The target is TusB, a sulfurtransferase complex subunit from a Candidatus Bathyarchaeota archaeon, possibly just one domain of it.

Target sequence: MLLVVLGSGEEGERDALLEMIGRGTLLLLVHGACKFAADEGFREEARRRGVKLFALREDLEEGGLLDQKIDCVEVVDYDGWVRLLEGCESVFSWL

The starting design is a 76-residue minibinder: SRVLLYIRRGKEIIRKEEAKNIREALKKLNEALEEEGDDVTPNIYYVDDDDDDEDKLGISMSKKDFKKMTDALLNA

Folding the sequences together gives this model.
Amino acid sequence: MLLVVLGSGEEGERDALLEMIGRGTLLLLVHGACKFAADEGFREEARRRGVKLFALREDLEEGGLLDQKIDCVEVVDYDGWVRLLEGCESVFSWL
Amino acid sequence: SRVLLYIRRGKEIIRKEEAKNIREALKKLNEALEEEGDDVTPNIYYVDDDDDDEDKLGISMSKKDFKKMTDALLNA
Repeated sequence: MLLVVLGSGEEGERDALLEMIGRGTLLLLVHGACKFAADEGFREEARRRGVKLFALREDLEEGGLLDQKIDCVEVVDYDGWVRLLEGCESVFSWL
Repeated sequence: SRVLLYIRRGKEIIRKEEAKNIREALKKLNEALEEEGDDVTPNIYYVDDDDDDEDKLGISMSKKDFKKMTDALLNA
């Protein structure tokens, strides 16, 4: 399993990253990228590629997004982030 | 697999350590941050094996994220 952490809110960087990942990838959205958890097109493409989505609760709260129920995105806290790091064989960040 | 822990001050790596897993790395990082103060930046790299150091993948986080992650670990 590969853990990828995306923090950039730029759609071009998001799309470039998504082109490089697929099945066996866990994608955690943090910082400015947490807004992508609410993007239906992005969620559908990630699902199509076999990428499992996560979003950091604290950043969703800061972005005013926690009230939105979002299918296929697992919300995690910092303990959840540690568990993701432990469960993966490699890690990459695009912040 | 093993985990490399780098502590940087600006552009310079001032401390380099190894850990057997991510929890050990986070604990070592917390200790190092207490010793080195707040003007350093931590990096963690997963190292697969001996064949290619140029392809290692890693993670960099803000000090805020690292502190919160360490707090979660210590309270778990």

The site centres on a target helix bearing Y78, W81, V82 and L85, with the strand residues V91 and S93 alongside and acidic residues such as D79 and E86 around them. All structures and effects on binding here are computed, reflecting how a structure prediction rates the interface, and none is measured. Each variant mutates the template, meaning the best binder so far.

Is binding lost with R to W at position 23, G to Y at 58 and M to V at 69? Yes, it is predicted to decline, and the starting design remains the template. There, R23 forms a salt bridge with target E86, G58 makes backbone hydrogen bonds to target V91 and S93, and M69 rests against target W81, V82 and L85. The variant has no reliable pose. Losing a charge and shortening a hydrophobic side chain could both hurt, but the mutations cannot be judged separately.

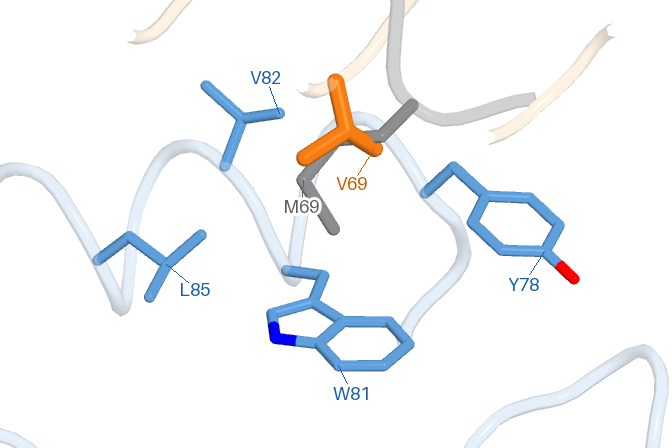
M to V at binder position 69 near target Y78, W81, V82 and L85, with the old side chain gray, the new one orange and target residues blue. In every panel, a dashed line is a polar contact in that particular model; only those that persist from model to model count as bonds in the text.

Could you say whether G to I at position 58 with D to R at 65 is a favourable change? Yes, the prediction is strongly favourable, and this becomes the template. The binder shifts on the target. Position 58 trades its backbone hydrogen bonds for hydrophobic packing on target L85 and V91. In the second helix, D65 hydrogen-bonded to target H31 and Y78, whereas R65 pairs with the negative charge of target D59. Binder R23 also picks up a salt bridge with target D79. Either mutation may drive the gain.

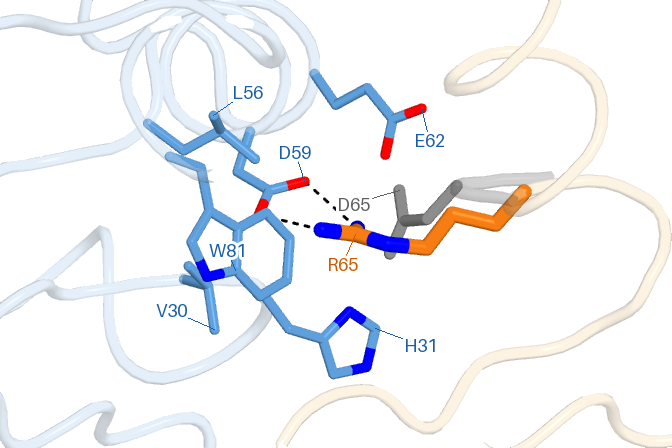
D to R at position 65 near target H31, D59, E62 and W81, with the old binder laid onto the new pose.

Where does a variant with Y to I at position 46, L to F at 57 and M to H at 69 land relative to the template? Far below it in the prediction, with no dependable pose. In the template, Y46 hydrogen-bonds to the backbone of target L85 and touches V91, L57 lies against target L95, and M69 against target Y78. A lost ring, added bulk or a more polar side chain could each disturb this packing.

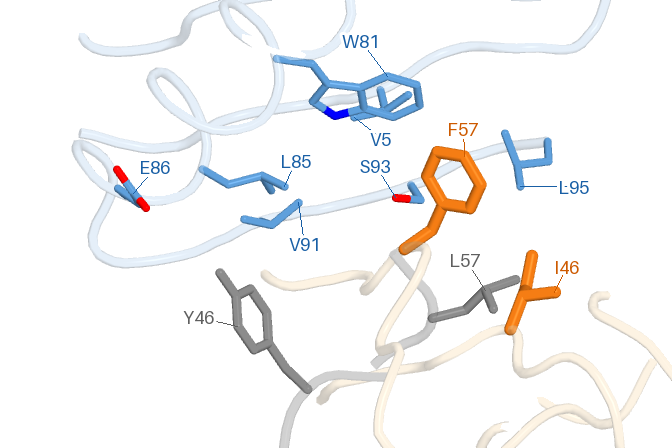
L to F at position 57 and Y to I at 46, near target L85, V91, S93 and L95.

Is binding lost with Y to E at position 6, E to D at 34 and S to K at 60? No, a gain is predicted, and all three mutations are carried forward. Positions 6 and 34 make no lasting contact with the target before or after. S60 grazes target L95, and K60 only grazes H31 and L95, so the contacts do not explain the improvement.

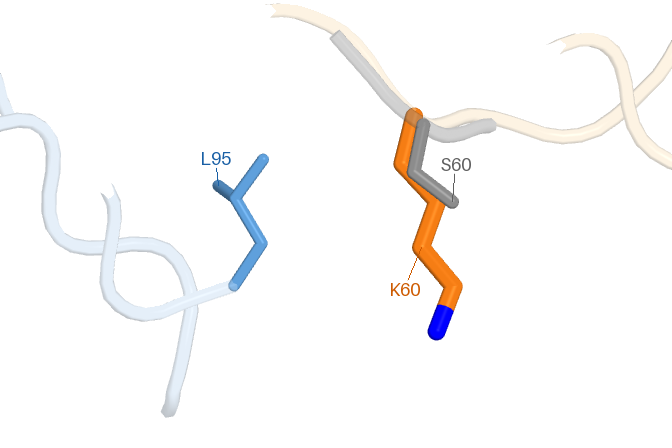
S to K at position 60, beside target L95.

Would you call R to D at position 65 favourable? No, it is computed to be very unfavourable, and the template stands. R65 forms salt bridges with target D59 and E62, and restoring aspartate leaves no trustworthy pose. This mutation comes alone, so the loss belongs to position 65. The likely reason is that a negative charge now faces an acidic patch.

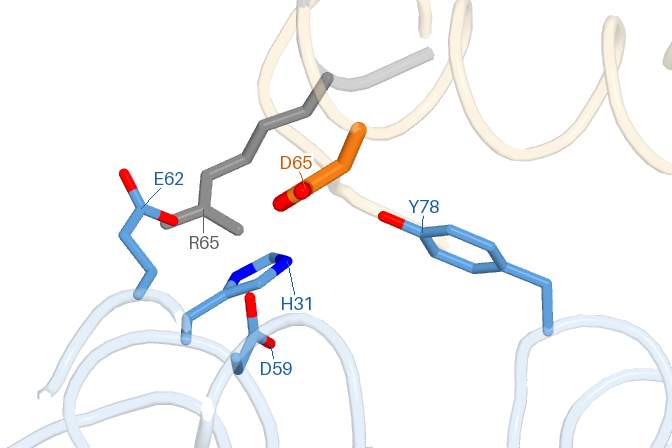
R to D at position 65 near target H31, D59, E62 and Y78, with the variant laid onto the earlier pose.

Where do I to L at position 22, R to Y at 23 and R to A at 65 leave the binder? Well below the template in predicted binding, and without a settled pose. I22 sits on target L85, R23 bridges to target D79 and E86, and R65 to target D59 and E62. Removing both arginines probably costs more than reshaping position 22, though this variant cannot show it.

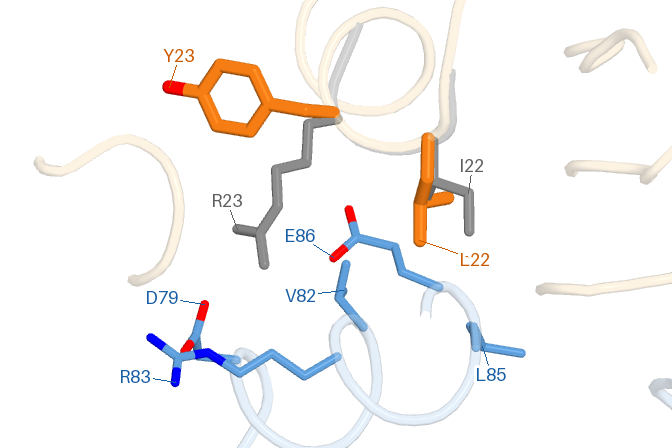
R to Y at position 23 and I to L at 22 near target D79, V82, L85 and E86, with the variant laid onto the earlier pose.

Does binding suffer with I to A at position 22? Yes, it is predicted to fall sharply, so I22 stays. From the first helix, isoleucine packs against target L85, and with alanine no convincing pose emerges. A methyl group is presumably too short to cover that leucine. Even a modest-looking hydrophobic contact can matter a great deal.

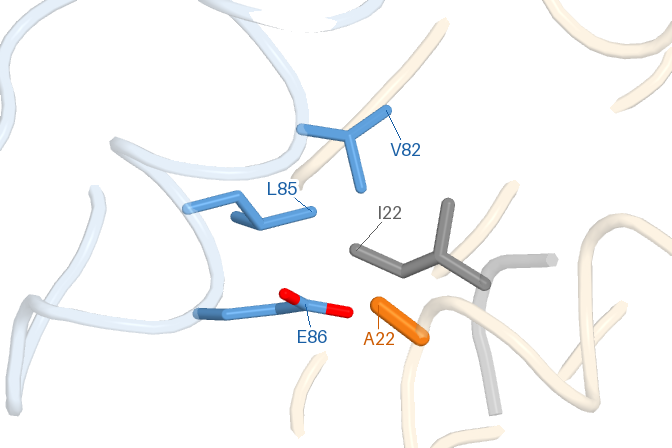
I to A at position 22, near target V82, L85 and E86.

Is L to V at position 73 a favourable change? Yes, it is modelled as favourable and joins the template. L73, in the second helix, touches target Y78 and D79, while V73 touches Y78 and V82. A nonpolar side chain thus swaps a charged neighbour for a hydrophobic one. Binder R65 also gains a hydrogen bond to target H31, and binder M69 meets target W81, suggesting that the smaller residue lets the helix sit more snugly.

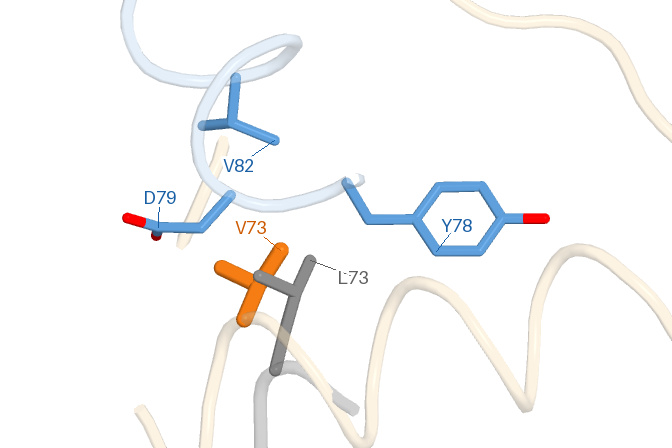
L to V at position 73, near target Y78, D79 and V82.

Where does the variant with R to K at position 23, M to S at 61, R to L at 65 and A to W at 72 land? Far below the template, by prediction, and it finds no reliable pose. Leucine cannot replace the bonds from R65 to target H31 and D59, and serine offers target W81 less surface than M61 does. Tryptophan adds bulk where A72 meets target Y78. Lysine keeps the charge at 23, but its own effect is hidden among the others.

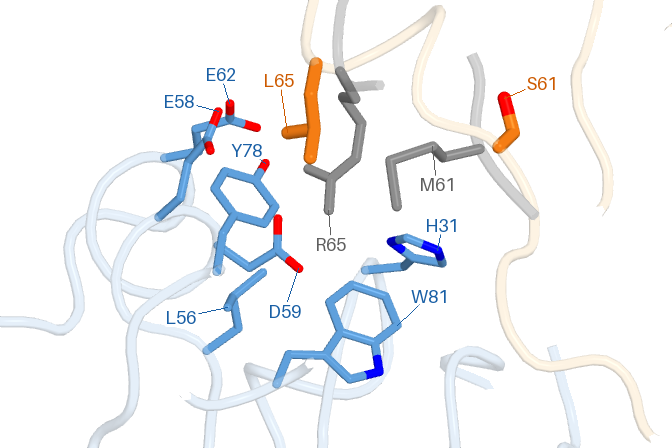
R to L at position 65 and M to S at 61 near target H31, D59, E62 and W81, with the variant laid onto the earlier pose.

Is binding lost with L to V at position 57 and A to V at 72? Yes, a decline is predicted, and neither mutation is kept. Position 57 retains its backbone hydrogen bond to target S93, and position 72 still rests on target Y78. Elsewhere, binder R65 loses its hydrogen bond to target H31, which may contribute, but the contacts at the mutated positions offer no explanation.

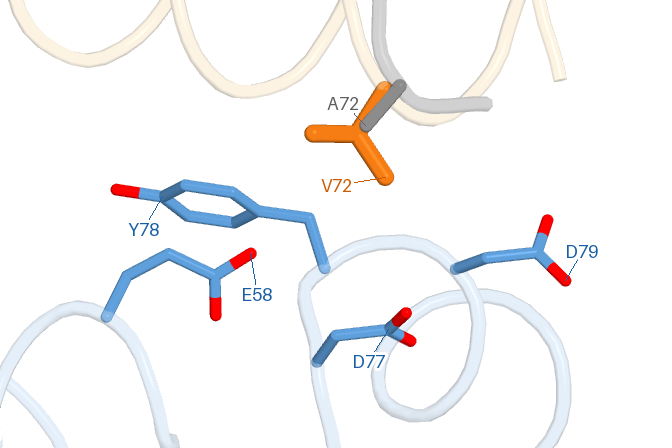
A to V at position 72, near target E58, D77, Y78 and D79.

Could you say whether I to F at position 22, R to Y at 23, L to S at 26 and M to F at 69 are favourable together? No, the prediction is strongly unfavourable, with no credible pose, and the template is unchanged. Rigid rings replace I22 on target L85 and M69 on target Y78 and W81, and may not fit. The charge at 23 also goes, and polar serine replaces a leucine that brushes target V82.

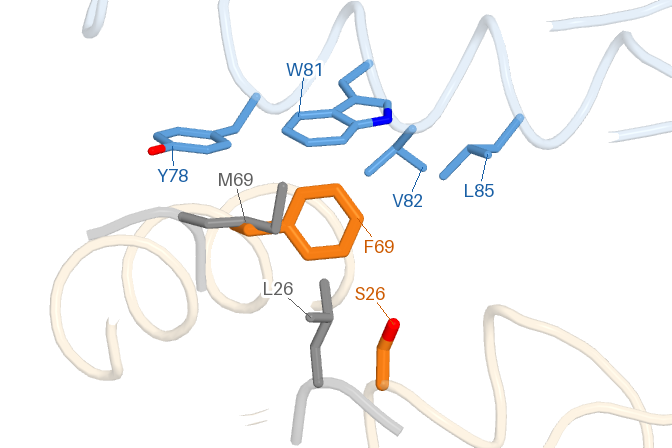
M to F at position 69 and L to S at 26, near target Y78, W81, V82 and L85.

Where do L to M at position 26, A to V at 32, T to I at 41 and T to A at 70 place the binder? Above the template in the prediction, so this variant takes over. M26 only brushes target V82, as L26 does, and the other positions have no persistent target contact. The interface gives no clear reason, although changes within the binder's own fold might.

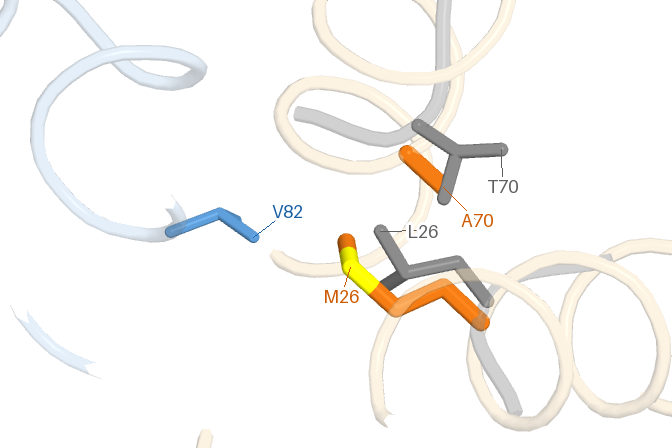
L to M at position 26 and T to A at 70, with target V82.

Does binding drop with R to Y at position 23 and I to L at 58? Yes, the predicted drop is large, and the template holds. Y23 lies on target V82 and hydrogen-bonds to E86, but cannot form arginine's salt bridges with D79 and E86. L58 keeps the packing on target L85 and V91, while binder Y46 loses its hold on both. The missing charge is a plausible cause, as is the altered shape at 58.

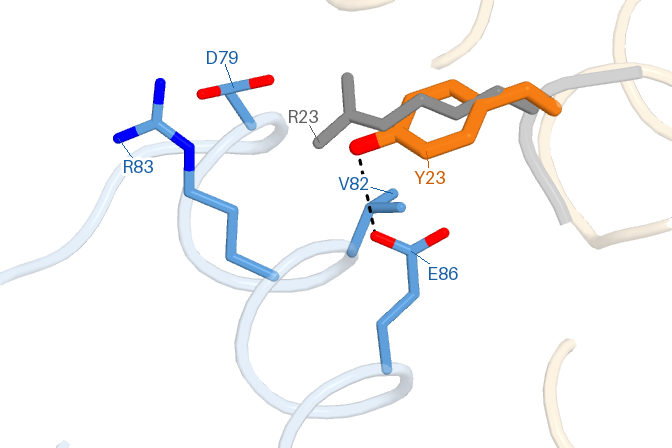
R to Y at position 23, near target D79, V82, R83 and E86.

Is R to Y at position 23 with I to P at 58 and A to L at 76 a favourable combination? No, it is computed to be far worse and is set aside. Y23 packs on target V82 and E86 without salt bridges. P58 scarcely reaches target V91, and neighbouring binder L57 loses its backbone hydrogen bond to target S93, consistent with proline distorting the strand. L76 presses closer to target D79, an unpromising partner for a nonpolar side chain.

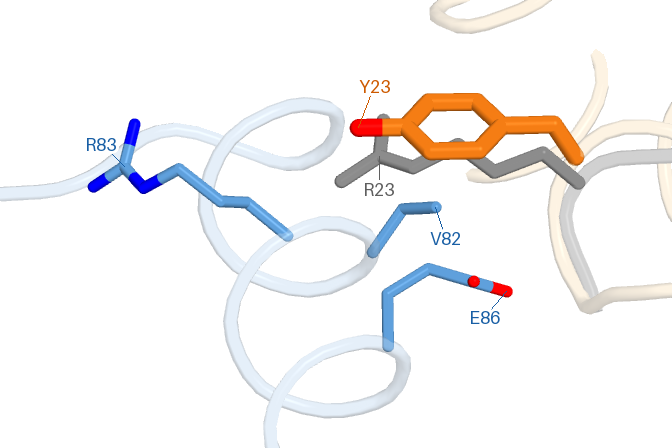
R to Y at position 23 near target V82, R83 and E86, with the old binder laid onto the new pose.

Where does the variant with N to L at position 30, Y to F at 46 and A to Y at 72 land? Above the template in predicted binding, and it is carried forward. F46 gives up tyrosine's hydrogen bond to the backbone of target L85 but packs on L85 and V91, so that hydroxyl appears dispensable. Y72 keeps alanine's contact with target Y78 and extends to hydrogen-bond with D77. Binder I22 and M26 now pack on target V82, while position 30 stays clear of the target. No single mutation can claim the gain.

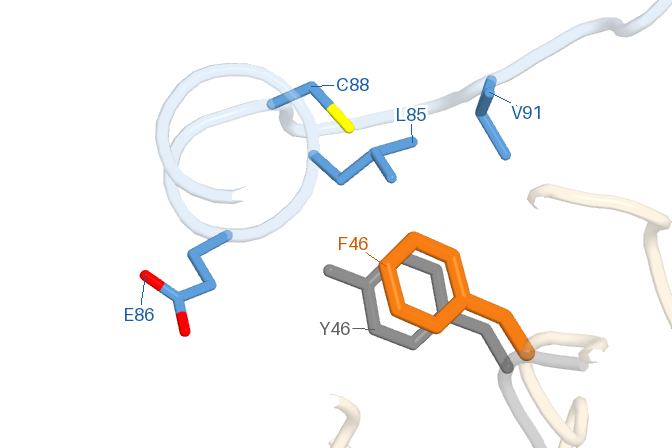
Y to F at position 46, near target L85, E86, C88 and V91.

Is binding lost with K to F at position 60, M to H at 69 and A to I at 76? Yes, a steep loss is predicted, with no dependable pose, so the template remains. K60 makes a backbone hydrogen bond to target H31, M69 nestles against target Y78 and W81, and A76 skims target D79. Histidine may suit those aromatic rings less well than flexible methionine, but added bulk at 60 or 76 could also be responsible.

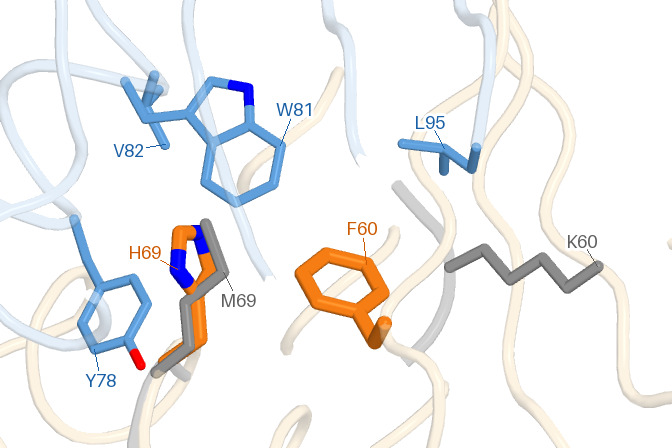
M to H at position 69 and K to F at 60, near target Y78, W81, V82 and L95.

The best design overall is the variant that introduces L30, F46 and Y72. It has a confidently modelled interface and is predicted to bind far better than the start.

Final sequence: SRVLLEIRRGKEIIRKEEAKNIREAMKKLLEVLDEEGDDVIPNIYFVDDDDDDEDKLIIKMSKKRFKKMADYVLNA

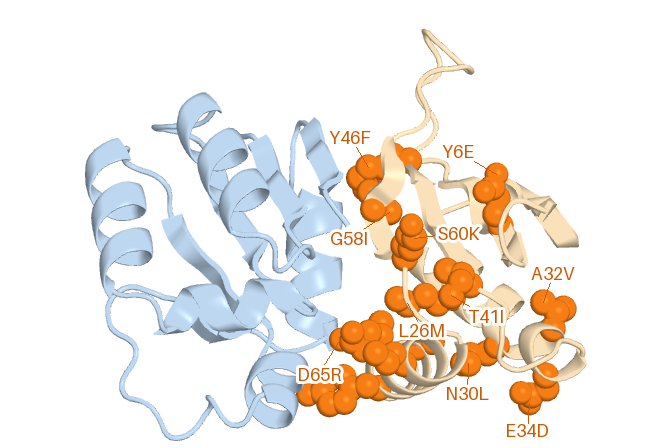
The final complex, with the target pale blue, the binder pale orange and side chains that differ from the start as orange spheres.

For this target, the predictions favour hydrophobic cover over the central helix and adjacent strand. Binder I22, F46 and I58 gather around target L85 and V91, M61 and M69 meet target W81, and a compact valine at 73 fits against target Y78 and V82. Binder L57 ties its backbone to target S93, and the hydroxyl-bearing ring of Y72 reaches target D77. At the acidic edges, the predictions favour arginines, with binder R65 facing target D59 and binder R23 facing target D79 and E86.

The clearest things to avoid, each tested alone, are aspartate at 65 and alanine at 22. Every variant replacing R23 or M69 also fares worse in the predictions, as does the one with proline in the strand at 58, but those mutations always come with others, so the case against them is less certain.